Researcher: Which surface does this 67-residue minibinder cover? Its target is a DUF4309 domain-containing protein from Paenibacillus.

Target: MNEDDREAMKTAEEARQEFNRRNYDVTGTFDPLHPTLMGIGIGTNADVVTQRFGEPTEKYLLPDEKEDAAVYSYPGFTIGIRDKKVLFVEVSTRSVSPGLNGLRLGDAKDDAIAKLGKPASETEFVVSYIADGAVLKLDLEPETNKIHSIKLFPEE

Starting binder: MRRRIYIRIESEAAGRFRLFAYIVTLRMESAEYDPATGTVDAEARDEDGRRYRATAELNSIAEAVPE

Structure prediction before any mutation:
Amino acid sequence: MNEDDREAMKTAEEARQEFNRRNYDVTGTFDPLHPTLMGIGIGTNADVVTQRFGEPTEKYLLPDEKEDAAVYSYPGFTIGIRDKKVLFVEVSTRSVSPGLNGLRLGDAKDDAIAKLGKPASETEFVVSYIADGAVLKLDLEPETNKIHSIKLFPEE
Amino acid sequence: MRRRIYIRIESEAAGRFRLFAYIVTLRMESAEYDPATGTVDAEARDEDGRRYRATAELNSIAEAVPE
């Protein structure tokens, strides 16, 4: 492998990271009175999602729904849509900032609690925060106590 | 109130699988890959111990149904 090949790989990786940061990173805090993940709240109109993030990489229909429902898949996060409104948001990559006080996937449970405050509940598998009309959940790797998934969805 | 629970299953190193649920937290208890169909049959439990089963192609979205 020559130097030109190595440099081309680094430049392509830098372009991908810059694209993701520019298009998807969200700076912000978690406000239980106006809960958001990726800056998107439950019930947000689907057009706002595409205005903010562009067309998703893929759209999947949800099986056996009586209502028109789909998942918008973006690099490292997904947004569920039902009746033209956001039903859920899920983040599964460290490469985007999800708008949670600087928290990212891969952070340790205790760091997450320091950033977000006292949770409503905490187990070895999940940390939960209750908000207005929504729940924020941080799913944990059992052996490392690191976050592997962050989800926002409607309260039961 | 019943919710539909959507999941995806991803493969990991060493032939392991991981299940992601979008609306609830599910802990996968078993997974069996069928190479003839390219699907994984999984059993999981929620935080209350309720059991669910799902059959999904890897990296595709499927419904987990209560047993």

Modeller: It covers a face of strands and adjoining loops, where hydrophobic patches lie among charged side chains. All structures and binding effects here are computed, with none measured experimentally.

Researcher: Binder R27, in strand 3, rests against target F125. Is R27Y expected to enhance or reduce affinity?

Modeller: It is expected to reduce it. The variant has no reliable placement on the target, so contacts cannot explain why.

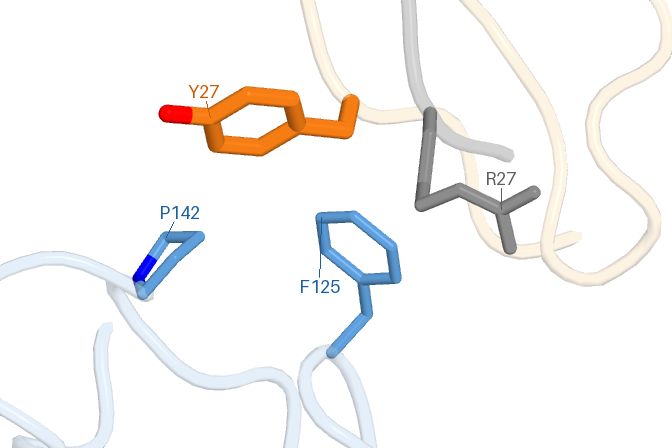
R27Y beside target F125 and P142, with the old side chain gray, the new one orange and target residues blue. These views use one predicted model apiece and draw its polar contacts as dashes; a bond that most other predictions lack is treated as absent in the text.

Researcher: Say we put R27T at that same contact. Gain, loss or no real change?

Modeller: A large predicted loss, again without a dependable pose. Threonine may be too short to cover target F125.

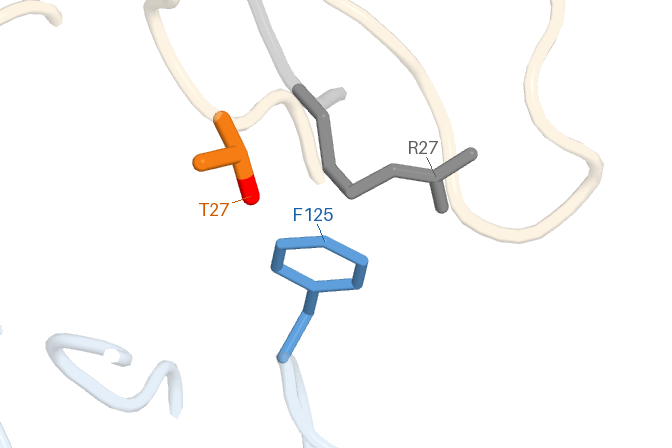
R27T beside target F125.

Researcher: Binder loop residue R3 contacts target P154 and E156. In strands 1 and 2, R8 bonds to target E90 and S92, and R18 meets target E141 and H148. What's the verdict on R3M, R8F and R18N together?

Modeller: Unfavorable: much weaker predicted binding, with no clear pose. Removing arginines that pair with glutamates is a plausible cause, though no swap is isolated.

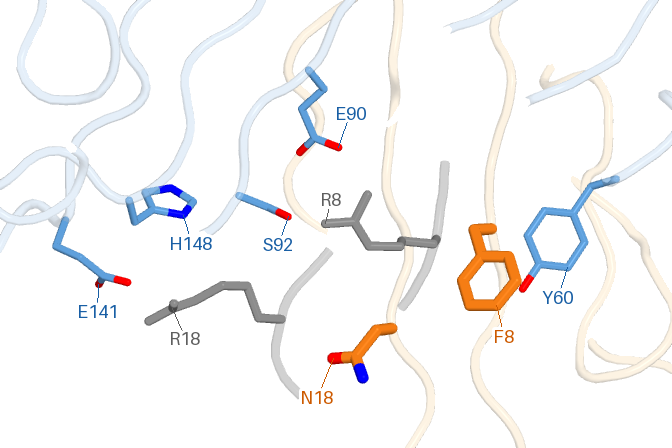
R8F and R18N with target Y60, E90, S92, E141 and H148.

Researcher: In the binder's loop after strand 2, V24's backbone hydrogen-bonds to target K151, and T25 to target D139. Do V24D and T25E, plus R3H at the target E156 contact, make it bind less or more avidly?

Modeller: Far less avidly, by prediction. The pose is uncertain, but the new acids may repel target D139.

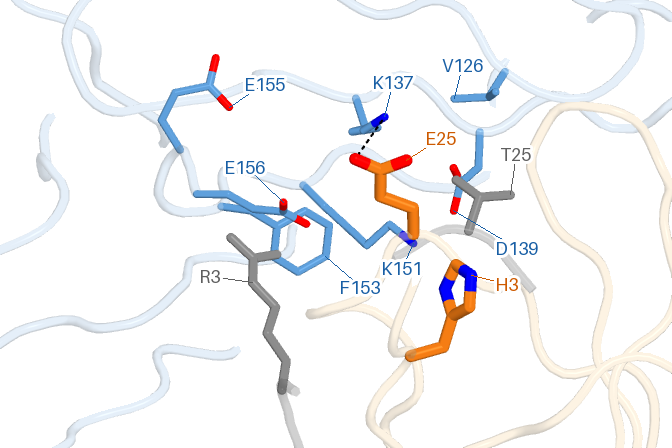
T25E and R3H with target K137, D139, K151 and E156.

Researcher: Binder T25 also presses against target D139. Is binding impaired by T25S alone?

Modeller: Not at all; predicted binding is greatly enhanced, and this becomes the working design. S25 hydrogen-bonds to target D139 and K151 and nestles against target F125 and V126. Shedding threonine's methyl probably lets the loop fit closer while keeping its hydroxyl.

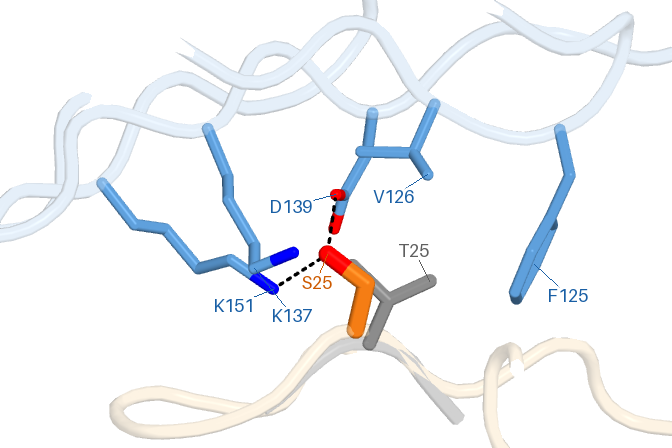
T25S among target F125, V126, D139 and K151.

Researcher: S25T reverses that swap at target D139. It comes with R45I, where strand 4 grazes target F125, and A64V, at a loop position without steady contact. How does predicted affinity change?

Modeller: It falls sharply. T25 keeps the hydrogen bonds but presses on target D139 again, while I45 and V64 make no lasting contact. Crowding by the methyl may contribute.

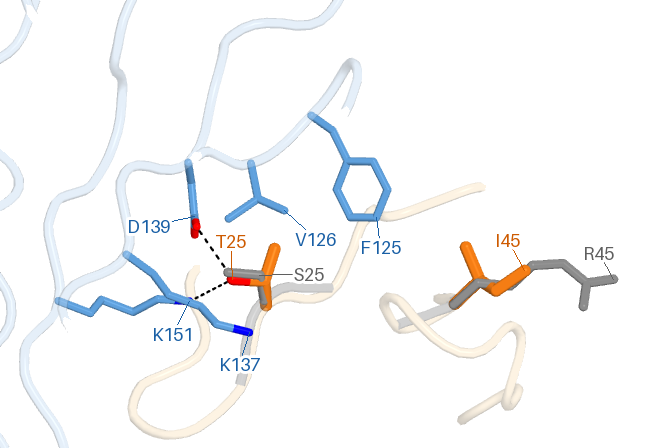
S25T and R45I near target F125, V126, D139 and K151.

Researcher: Binder L19, in strand 2, brushes target H148, and loop residue L26 brushes target F125. Should L19S with L26I enhance or reduce affinity?

Modeller: A large reduction is expected. Both contacts stay marginal, but binder R8 loses its bond to target S92, and R18 its salt bridge to target E141. The leucines may support the binder's own shape.

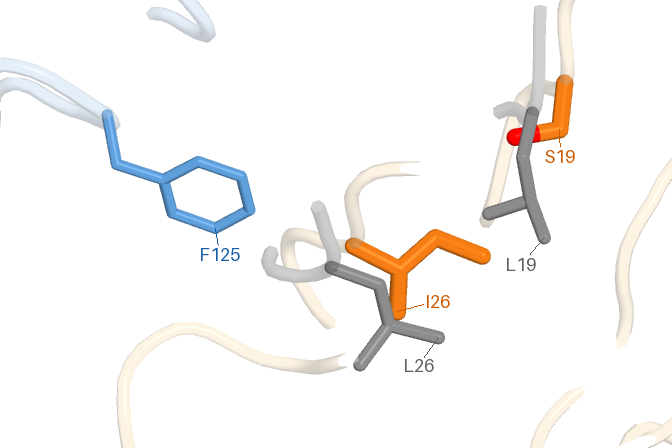
L19S and L26I with target F125.

Researcher: Say we combine R8G, I23L and L26E. R8 pairs with target E90, loop residue I23 lies against target F88 and F153, and L26 skims target F125. Gain, loss or no real change?

Modeller: A large computed loss, leaving no trustworthy pose. Glycine cannot form the salt bridge and may loosen strand 1, though the other swaps could matter too.

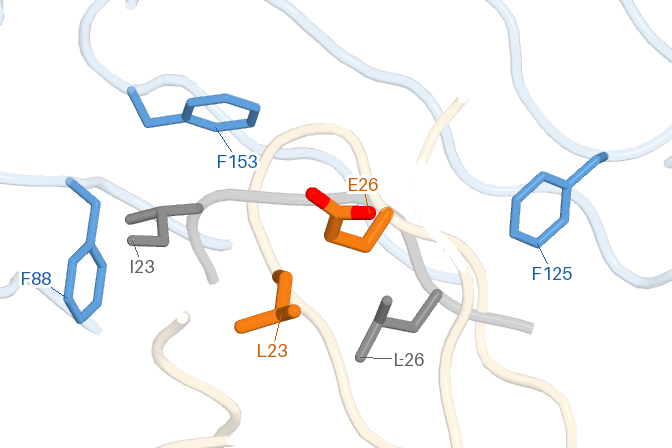
I23L and L26E, overlaid on the earlier design's pose, near target F88, F125 and F153.

Researcher: What's the verdict on S25T, at the bonds to target D139 and K151, with A36D, at a loop position lacking steady contact?

Modeller: Unfavorable: much weaker modelled binding. T25 keeps its bond to target D139 but loses target K151 and F125, and D36 stays unengaged. This again suggests that threonine fits less well.

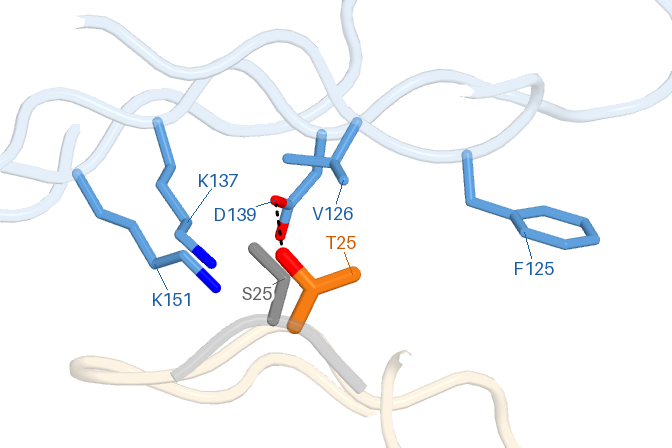
S25T among target F125, V126, D139 and K151.

Researcher: Binder Y6, in strand 1, touches target L62, P63 and E65, while D46, in strand 4, grazes target F125. Does the variant with Y6R and D46Y bind less or more avidly than the working design?

Modeller: Less avidly, in the prediction. R6 gains a salt bridge to target D64, and Y46 remains peripheral. However, the binder shifts and its R3 lets go of target P154 and E156, which may outweigh the new pairing.

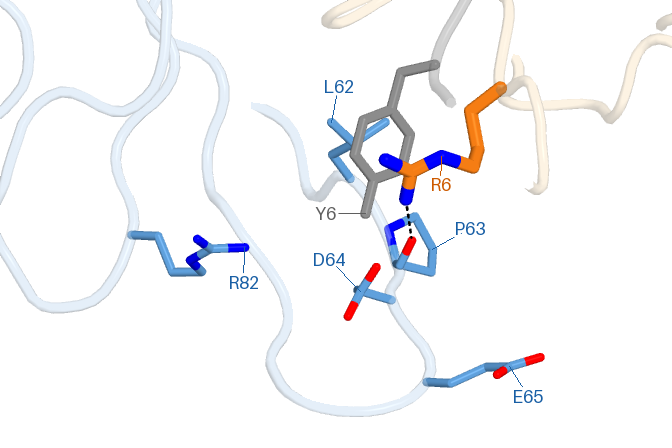
Y6R beside target L62, P63, D64 and E65.

Researcher: Binder I23 meets target F88 and F153, and V24 bonds to target K151. Is binding impaired by I23Q with V24T?

Modeller: No, predicted binding is about preserved, and the working design stays. Q23 keeps both rings and reaches target L87, while T24 keeps the backbone bond. Glutamine's methylenes can apparently supply the packing, and a backbone bond needs no particular side chain.

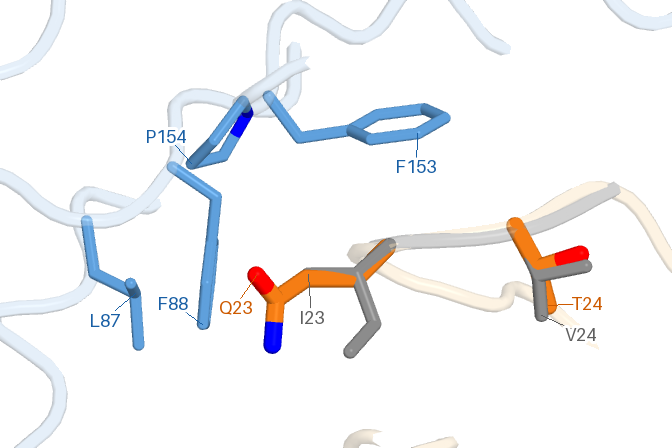
I23Q and V24T near target L87, F88, F153 and P154.

Researcher: Binder R3 contacts the target's tail, S25 bonds to target D139 and K151, and R27 now meets target E124, F125 and P142. Describe the change in predicted affinity from R3Q, S25A and R27E.

Modeller: It falls steeply, and the placement is unresolved. Alanine lacks the bonding hydroxyl, and the other swaps remove positive charge near target acids. Any of these could contribute.

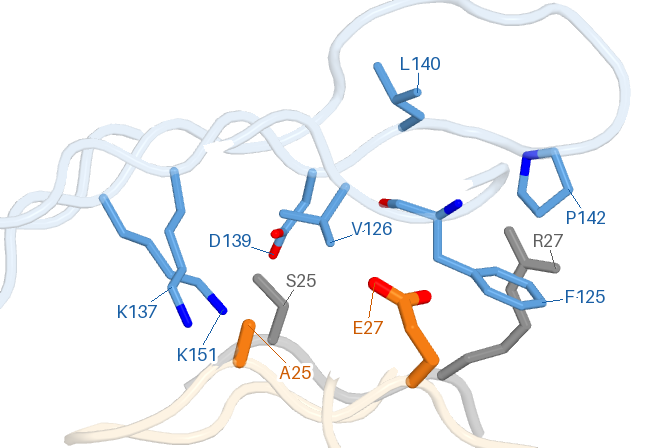
S25A and R27E near target F125, D139, P142 and K151.

Researcher: With S25 present, binder R27 bonds to the backbone of target E124 and covers target F125 and P142. Is R27Y alone expected to enhance or reduce affinity here?

Modeller: To reduce it greatly. Y27 retains only target F125, and binder R3 loses contacts with the target's tail. In this setting the ring seems unable to replace arginine's reach.

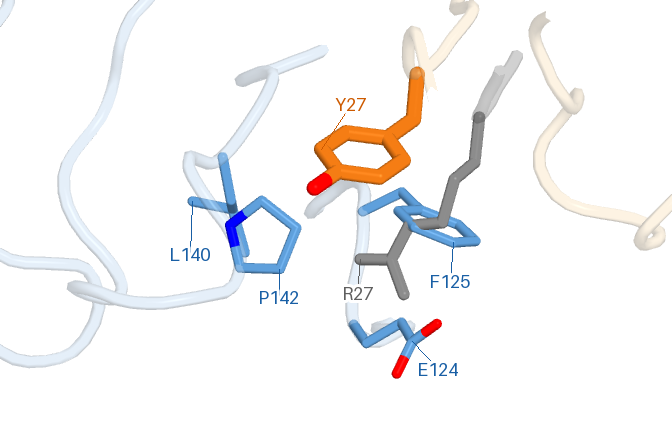
R27Y beside target E124, F125, L140 and P142.

Researcher: Say we introduce R8E, where arginine bonds to target E90 and S92. Gain, loss or no real change?

Modeller: A large predicted loss. No reliable pose emerges, but this lone swap probably turns attraction to target E90 into repulsion.

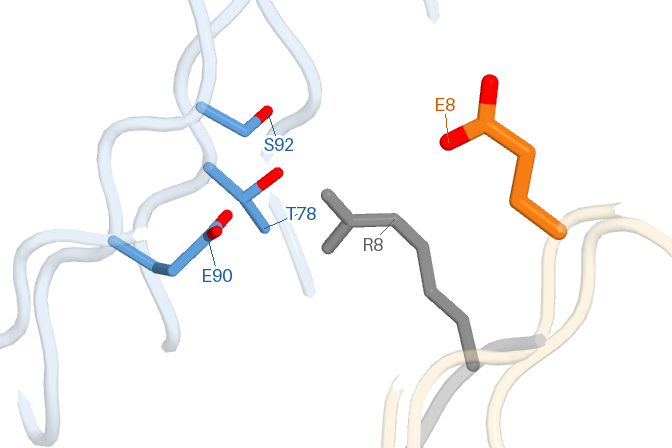
R8E, overlaid on the earlier design's pose, near target T78, E90 and S92.

Researcher: Binder F20, in strand 2, covers target H148 and S149. In the binder's loops, E47 pairs with target K137 and touches target F125 and V126, while I61 meets target P63 and V71. What's the verdict on F20M, E47I and I61S?

Modeller: Unfavorable: far weaker computed binding, with uncertain placement. Giving up both a salt bridge and a hydrophobic contact could explain it, but the effects cannot be separated.

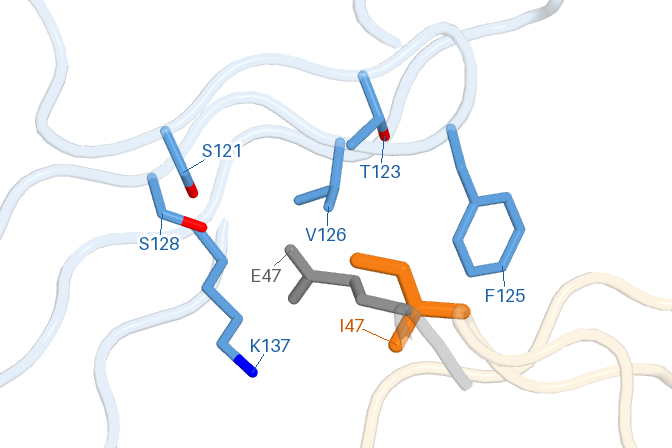
E47I near target T123, F125, V126, S128 and K137.

Researcher: I23M changes the contact with target F88 and F153, and I61V the one with target P63 and V71. Does this variant bind less or more avidly?

Modeller: More avidly, as modelled, and both swaps join the working design. M23 keeps the rings and adds target L87 and P154, while V61 sits against target Y60 and V71. Flexible methionine may fill its hydrophobic patch better, though either swap could carry the gain.

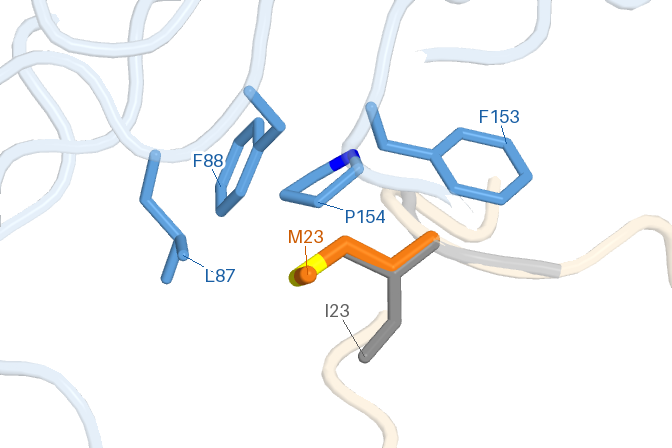
I23M among target L87, F88, F153 and P154.

Researcher: Binder R3 contacts target P154 and E156, and L26 hardly reaches target F125. Is binding impaired by R3V with L26H?

Modeller: Yes, predicted binding is badly impaired, with no convincing pose. Valine cannot make arginine's hydrogen bond, and histidine might disturb the loop carrying binder S25.

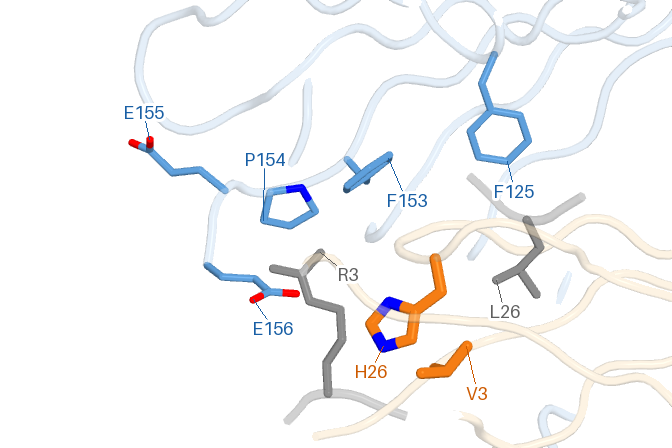
R3V and L26H, overlaid on the earlier design's pose, with target F125, P154 and E156.

Researcher: Binder R27 lies against target F125 and P142, D46 grazes target F125, and E57, in strand 5, has no steady contact. How does predicted affinity change with R27Y, D46L and E57L?

Modeller: It rises, and all three enter the working design. The binder shifts, and Y27 contacts target F125, E141 and P142, hydrogen-bonding to the glutamate. Binder R8 gains target Y60, and R18 gains target S92 and a bond to target H148's backbone. Neither leucine makes substantial contact. Since tyrosine alone fares worse, they may help indirectly, though binder M23 and V61 are also new since those variants.

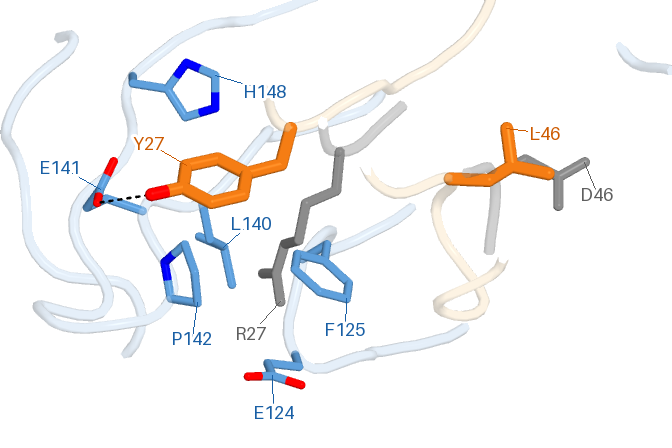
R27Y and D46L near target E124, F125, E141 and P142.

Researcher: Binder F20 now touches target S92, and Y27 has that bond to target E141. Is F20K with Y27F expected to enhance or reduce affinity?

Modeller: Neither is expected, so the working design stays. F27 keeps target F125 and P142 but loses the glutamate, and K20 only skims target T78, E90 and S92. The hydroxyl may be dispensable, or a new salt bridge from binder R45 to target E124 may compensate.

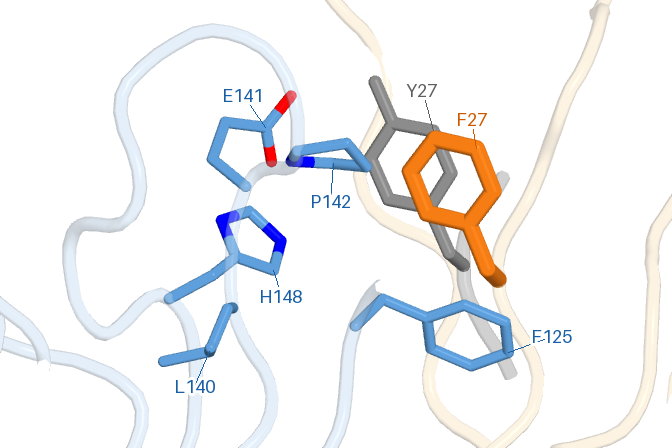
Y27F beside target F125, E141 and P142.

Researcher: Which design is best overall?

Modeller: The one carrying I23M, T25S, R27Y, D46L, E57L and I61V. It is predicted to bind far better than the start, with a confidently modelled interface.

Final binder: MRRRIYIRIESEAAGRFRLFAYMVSLYMESAEYDPATGTVDAEARLEDGRRYRATALLNSVAEAVPE

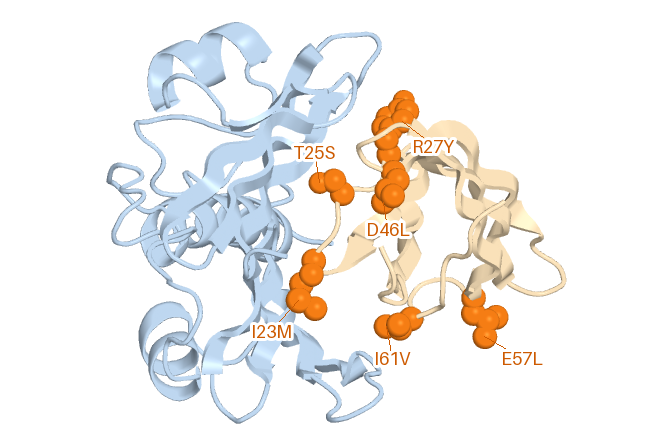
The final complex, with the target pale blue, the binder pale orange and side chains that differ from the start as orange spheres.

Researcher: What does this target want from a binder?

Modeller: The predictions most clearly favor a small hydroxyl side chain, serine, at binder position 25, facing target D139. Nearby, the backbones of binder A21 and V24 hold target K151, and binder Y22 lies against target Y60, L62, V71 and F88. A long, flexible side chain at binder 23 suits target L87, F88 and F153, while a compact hydrophobic one at 61 and tyrosine at 6 cover the region around target P63.

They also favor complementary charges: binder R8 pairs with target E90 or, in the final pose, E58, and binder E47 with target K137. An aromatic ring at binder 27 suits target F125 and P142, but only alongside other swaps.

The predictions argue against an acid at binder 8 and threonine at 25. Less certainly, because the swaps come in groups, they disfavor acids in binder loop 24 to 26, stripping away interface arginines, and replacing binder L19 and L26, which may matter despite scarcely touching the target.